The target is a polyketide synthase from Microbacterium, possibly a single domain of it. The site spans a helical face, neighboring loops and an acidic patch, and the binder is a nanobody.

Target sequence: MSVTETGAAVENWLAGRIVAYGKKDAGDFTLDTDFSDIGLDSVYALTLCGDIEDEYGIEIDPELMWDHSSIRSLAGALRELGAV

Starting nanobody: EVQLVESGGGLVQAGGSLRLSCAASGFLVRDYSMYWYRQAPGKEREWVAAITNLGRTVYADSVKGRFTISRDNSKNTVYLQMNSLKPEDTAVYYCNVFILLSDGRFAQYWGQGTQVTVSS

Predicted starting complex, target first:
Amino acid sequence: MSVTETGAAVENWLAGRIVAYGKKDAGDFTLDTDFSDIGLDSVYALTLCGDIEDEYGIEIDPELMWDHSSIRSLAGALRELGAV
Amino acid sequence: EVQLVESGGGLVQAGGSLRLSCAASGFLVRDYSMYWYRQAPGKEREWVAAITNLGRTVYADSVKGRFTISRDNSKNTVYLQMNSLKPEDTAVYYCNVFILLSDGRFAQYWGQGTQVTVSS
């Protein structure tokens, strides 16, 4: 029996937030596109960090975004922290 | 075969209320973040509200305090309660979901939309 979360819930959520901020469409990036190439500026990076903290109930350092500059890398880091 | 079907649109007087529904199939709404967008004639589609897989709600500034997004997991349906409607809320309303594909792209699936017309 599988009492499973979806395998990509964090990734889908991150993509949805980026598009909702109004900077890009889903077709403008992939799982591996660098956030700088997406055009995610420092204001929206901080907004995303706040959204992550609110959603997952953790405190994260905004520098995590610089260390993990794609959806794949960030989602992996969040999972490694036990947040997701 | 992801499908989203919006309903509940119509003609309403300014100051009135409407409740939109988005019936989903092909996935469980409880596992995804779900979005409402709208598009007025001659304008670009704009984001309105979201409900995350964990149940948190987020709103565009233009609708904050007037619209409420919710879901009923047993009916696999997302709702948008729209109160204090204004003529500028006139638009086709779409629900939407993001799904990661096996090749690393994200698909954005849309319903066909439901028309909301707010008369002065």

All structures and binding effects here are computed, not measured. Numbering is sequential along each chain, with no antibody scheme, and residues belong to the binder unless assigned to the target.

## Variant 1: CDR2

Thr52→Ile + Leu54→Phe replaces a threonine that touches target Trp13 and hydrogen-bonds to target Glu55, and a leucine resting on target Tyr56. This form is predicted to perform worse than the starting design. No reliable pose emerges, but isoleucine's inability to make that hydrogen bond may contribute.

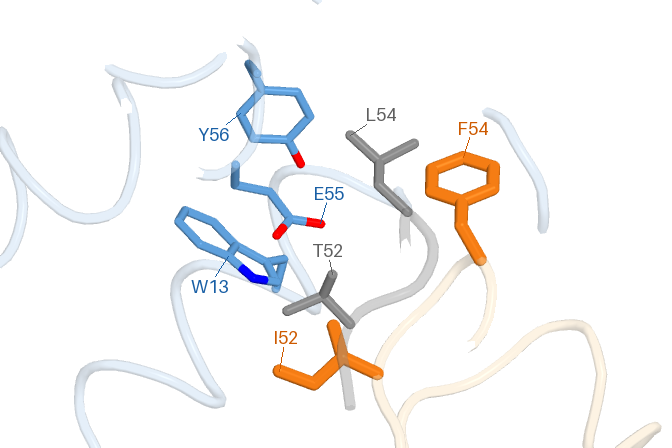
Thr52→Ile + Leu54→Phe near target Trp13, Glu55 and Tyr56, with old side chains gray, new ones orange and target residues blue. Here and below, any dashes link polar atoms that lie close in one sampled model; some don't hold up in repeat predictions, and the text doesn't count them.

## Variant 2: CDR2 and CDR3

Leu54→Trp + Ile99→Tyr enlarges residues that lie against target Tyr56 and graze target Asn12, respectively. With these mutations, the complex is expected to be less stable. Its geometry is uncertain, so crowding is only a guess.

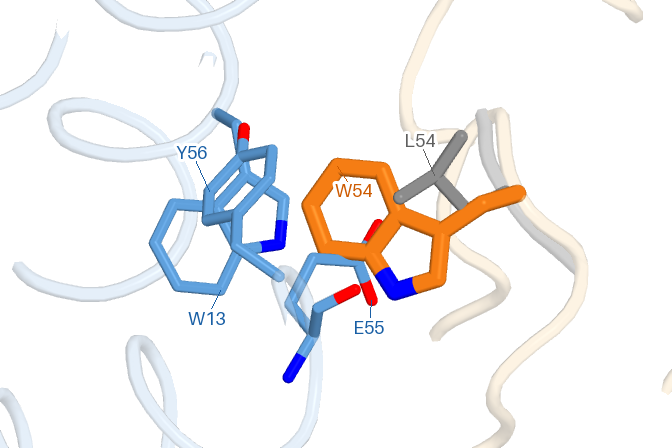
Leu54→Trp, overlaid on the earlier design's pose, near target Trp13, Glu55 and Tyr56.

## Variant 3: CDR2 and CDR3

The change is Thr52→Ser + Arg56→His + Arg105→Tyr. Thr52 hydrogen-bonds to target Glu55, Arg56 forms a salt bridge with it, and Arg105 brushes target Thr30. The predicted hold is far tighter, and this becomes the running best.

Ser52 keeps the hydrogen bond, His56 bonds to both side chain and backbone of target Glu55, and Tyr105 rests on target Thr30. Close hydrogen bonding may suit this glutamate better than a flexible salt bridge, though no mutation is isolated.

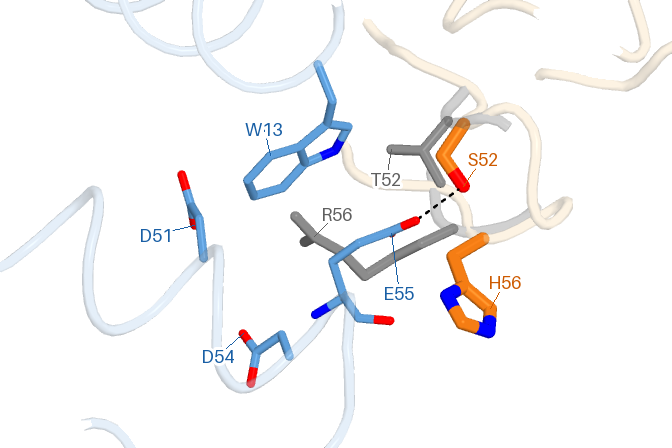
Thr52→Ser + Arg56→His near target Trp13, Asp54 and Glu55.

## Variant 4: CDR1 and CDR3

Consider Phe27→Met + Leu100→Trp + Phe106→Ile. Phe27 skims target Val3, Leu100 contacts target Ala8 and Leu31, and Phe106 nestles among target Glu11, Ala15, Phe29, Leu31 and Ile71. The set greatly hurts predicted binding. No dependable pose results, perhaps because both hydrophobic residues around target Leu31 change shape.

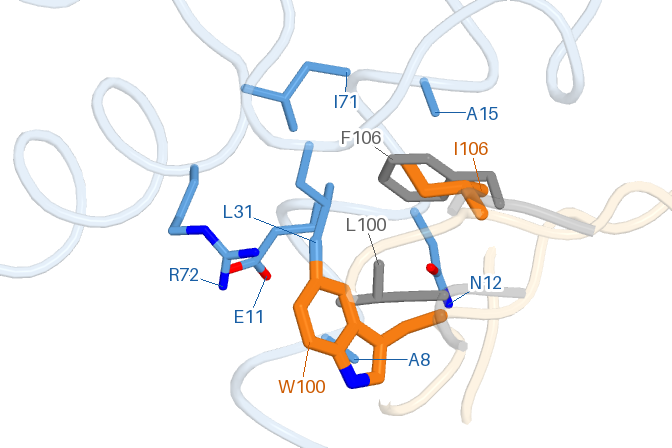
Leu100→Trp + Phe106→Ile near target Ala8, Ala15, Leu31 and Ile71.

## Variant 5: CDR1 and CDR3

Asp31→Asn + Ser33→Asp + Leu100→Phe alters glancing contacts with target Ala9 and Trp13, plus the leucine on target Ala8 and Leu31. This form is predicted to perform far worse than the running best. Asp33 gains a hydrogen bond to the target Trp13 backbone, but Phe100 loses target Ala8, suggesting that the ring fits poorly.

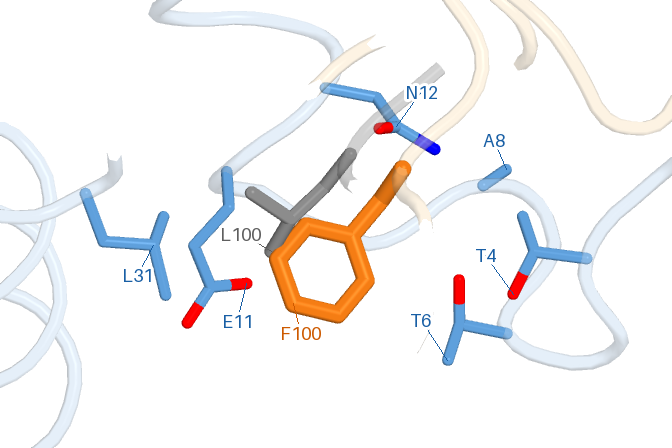
Leu100→Phe near target Ala8, Asn12 and Leu31.

## Variant 6: all three CDRs

In Asp31→Thr + His56→Ala + Gly104→Ala, the old residues respectively graze target Ala9, hydrogen-bond to target Glu55 and pair with the target Leu31 backbone. If the binder takes these on, the modelled complex is far less stable. Ala104 keeps the backbone bond, while Ala56 loses both bonds to target Glu55, a plausible cause.

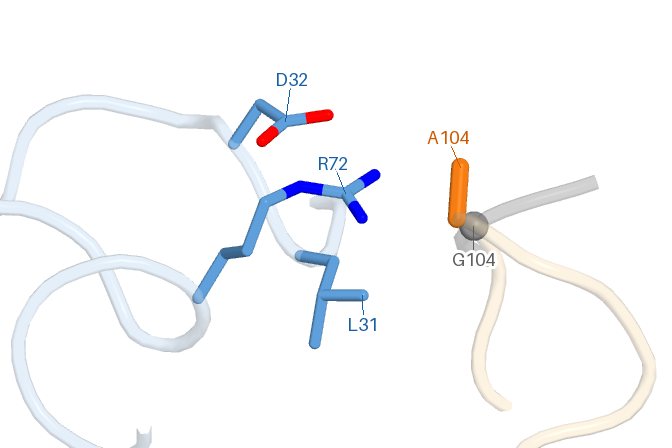
Gly104→Ala near target Leu31, Asp32 and Arg72.

## Variant 7: CDR2 and CDR3

The change is Val58→Asp + Tyr105→Arg, where valine just reaches target Arg17 and tyrosine lies on target Thr30. The computed hold is tighter, and both mutations carry forward.

Asp58 forms a salt bridge with target Arg17 and a hydrogen bond with target Tyr21, while the restored Arg105 bonds to target Ser2. These gains apparently outweigh placing Asp58 near the like-charged target Asp51.

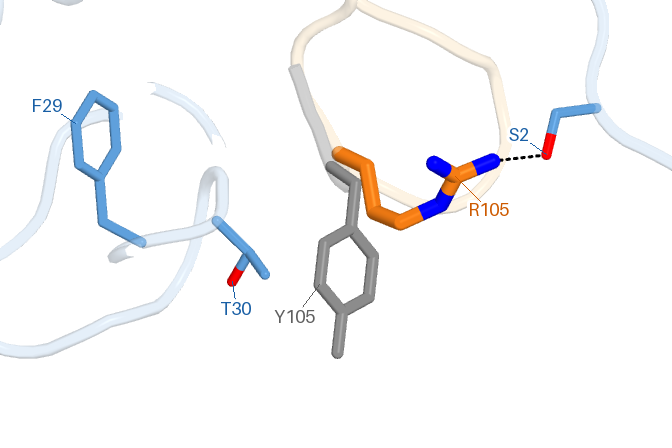
Tyr105→Arg near target Ser2, Phe29 and Thr30.

## Variant 8: CDR3

Take Phe98→Ile + Ile99→Thr. Phe98 covers target Gly16, Val19 and Ala26, and Ile99 meets target Thr4. The pair greatly helps predicted binding and joins the running best.

Ile98 sits against target Ala15 and Val19, Thr99 retains target Thr4, and Gln108 gains contact with target Ala26. Smaller side chains may let the loop settle better against the helix.

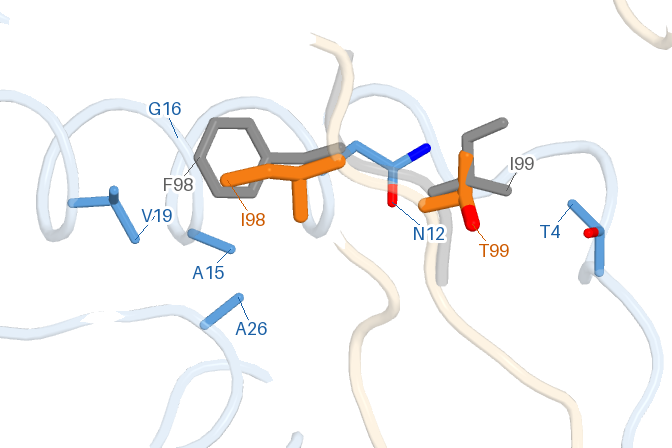
Phe98→Ile + Ile99→Thr near target Thr4, Ala15, Val19 and Ala26.

## Variant 9: CDR1 and CDR3

Tyr32→Asn + Ile98→Asn + Thr99→Ser replaces the ring on target Asn12, the isoleucine on target Ala15 and Val19, and the threonine on target Thr4. This form is predicted to do worse than the running best. All three now make only faint contact, so lost packing is the likely cost.

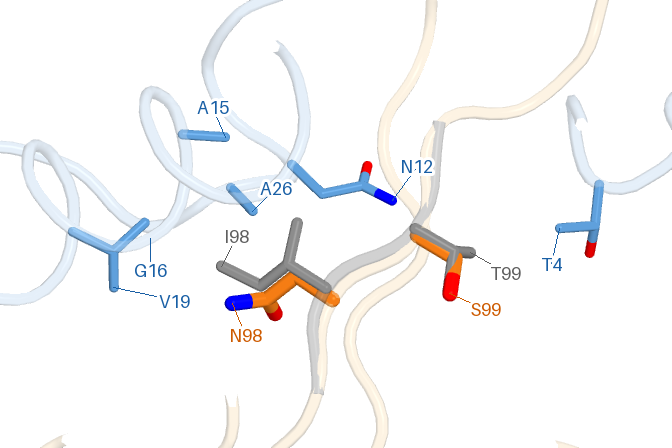
Ile98→Asn + Thr99→Ser near target Thr4, Ala15 and Val19.

## Variant 10: CDR2 and CDR3

His56→Thr + Asp58→Gln + Phe106→Ala changes the partners of target Glu55 and Arg17 and the ring beside target Leu31. With them, the complex is expected to be far less stable. Thr56 and Gln58 still form hydrogen bonds, but Ala106 loses target Glu11, Ala15, Leu31 and Ile71, probably leaving a pocket unfilled.

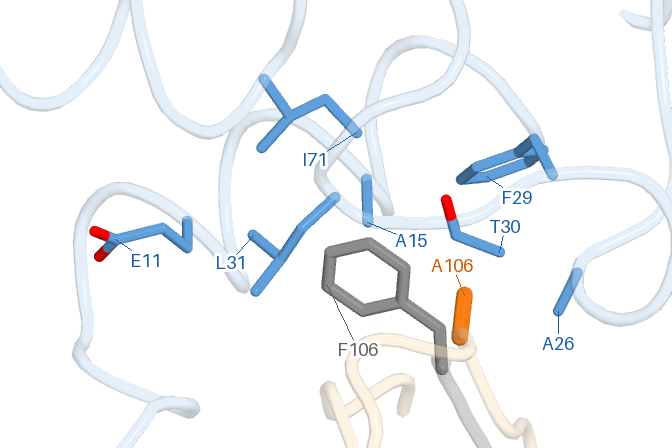
Phe106→Ala near target Ala15, Phe29, Leu31 and Ile71.

## Variant 11: CDR1 and CDR2

The change is Tyr35→Phe + Ser52→Arg. Tyr35 lies over target Gly16, and Ser52 hydrogen-bonds to target Glu55. The predicted hold is looser. Phe35 keeps its contact, and Arg52 forms a salt bridge with target Glu55 but approaches target Arg17. Repulsion or bulk may explain why Leu54 leaves target Tyr56 and His56 loses a hydrogen bond.

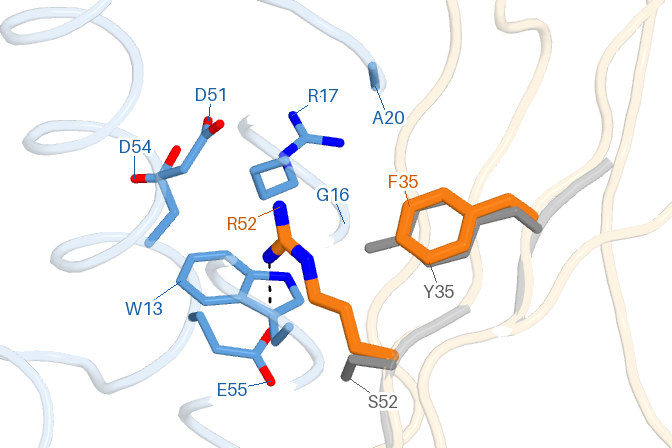
Tyr35→Phe + Ser52→Arg near target Gly16, Arg17 and Glu55.

## Variant 12: CDR3

Consider Leu100→Arg + Phe106→Tyr. Leu100 touches target Glu5, Ala8, Glu11 and Leu31, beside the pocket holding Phe106. The pair badly hurts predicted binding. Arg100 forms a salt bridge with target Glu5 and Tyr106 keeps most pocket contacts, but backbone bonds to target Val3, Glu5 and Asn12 disappear, suggesting a displaced loop.

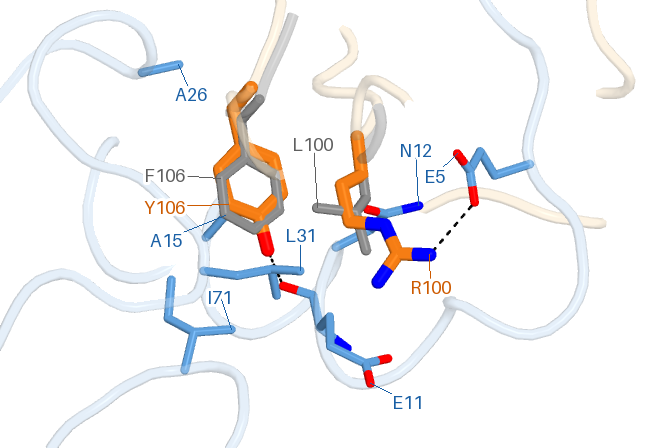
Leu100→Arg + Phe106→Tyr near target Glu5, Glu11, Leu31 and Ile71.

## Variant 13: CDR1 and CDR2

Tyr35→Phe + Asp58→Thr alters the ring on target Gly16 and the salt bridge to target Arg17. This form is predicted to perform on a par with the running best and is not kept. Phe35 stays on the glycine and Thr58 hydrogen-bonds to the arginine, apparently adequate substitutes. This also points to Arg52 as the likelier problem in variant 11.

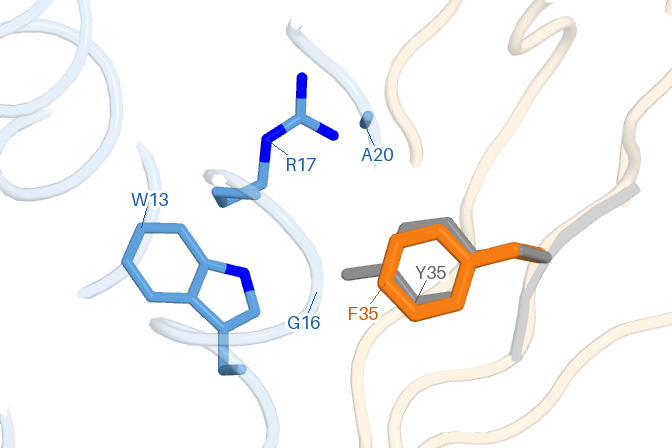
Tyr35→Phe near target Trp13, Gly16 and Arg17.

## Variant 14: all three CDRs

In Tyr32→Leu + His56→Arg + Ser102→Glu, the tyrosine touches target Asn12, while the histidine and serine hydrogen-bond to target Glu55 and Val3, respectively. Given these mutations, the modelled complex is less stable. Leu32 keeps its contact, but Arg56 and Glu102 lose those hydrogen bonds, which probably accounts for the decline.

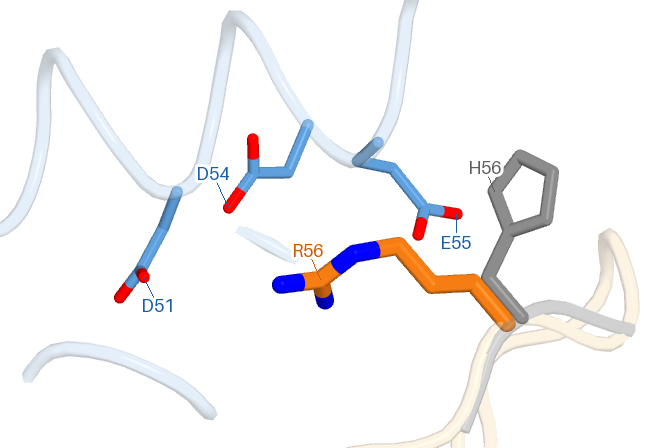
His56→Arg near target Asp51, Asp54 and Glu55.

## Variant 15: all three CDRs

The change is Tyr32→Arg + Leu54→Phe + Phe106→Asp, at residues touching target Asn12, target Tyr56 and the pocket. The predicted hold is far looser. Without a trustworthy pose the cause is uncertain, though burying a charge in a largely hydrophobic pocket is usually costly.

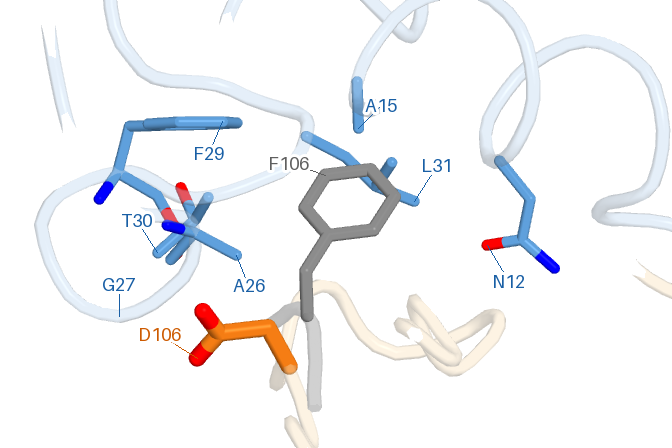
Phe106→Asp near target Ala15, Phe29 and Leu31.

## Variant 16: CDR1 and CDR3

Take Tyr32→Phe + Ser33→Ala + Leu100→Ile. Tyr32 meets target Asn12, Ser33 grazes target Trp13, and Leu100 contacts target Ala8 and pairs with the target Glu5 backbone. The set greatly hurts predicted binding. Ile100 trades both contacts for target Thr4, and Ser102 loses its bonds to target Val3. Isoleucine's branching near the backbone may disturb this pairing.

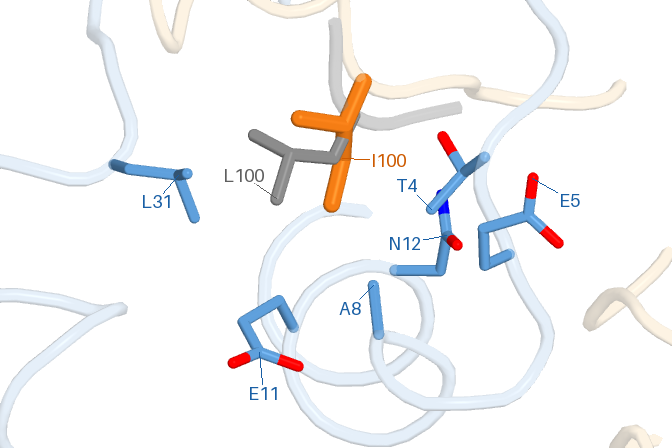
Leu100→Ile near target Thr4, Glu5, Ala8 and Leu31.

## The overall picture

Variant 8 ranks best, with predicted binding far better than the start's. It carries Thr52→Ser + Arg56→His + Val58→Asp + Phe98→Ile + Ile99→Thr.

Final nanobody: EVQLVESGGGLVQAGGSLRLSCAASGFLVRDYSMYWYRQAPGKEREWVAAISNLGHTDYADSVKGRFTISRDNSKNTVYLQMNSLKPEDTAVYYCNVITLLSDGRFAQYWGQGTQVTVSS

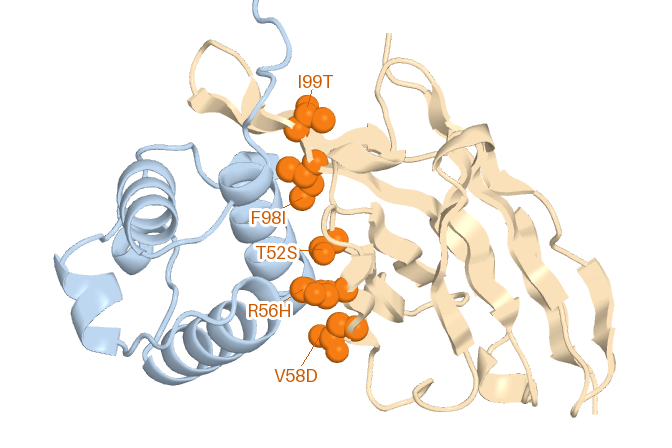
The final complex, with the target pale blue, the binder pale orange and side chains that differ from the start as orange spheres.

Because mutations come in groups, preferences at single positions are inferences. The predictions favor a hydrophobic CDR3 core: Leu100 against target Ala8 and Leu31, Phe106 in the pocket lined by target Ala15, Phe29, Leu31 and Ile71, and a compact Ile98 alongside Thr99. Backbone bonds from Leu100, Ser102 and Gly104 to target Glu5, Val3 and Leu31 appear worth preserving.

In CDR2, they favor Ser52 and His56 as hydrogen-bond donors to target Glu55, Leu54 on target Tyr56, and aspartate or threonine at position 58 facing target Arg17. Position 35 appears to accept tyrosine or phenylalanine. The predictions disfavor variants that replace Leu100 or Phe106, even conservatively, put aromatics at position 54, or bring arginine to position 52 or 56, despite the acidic surface nearby.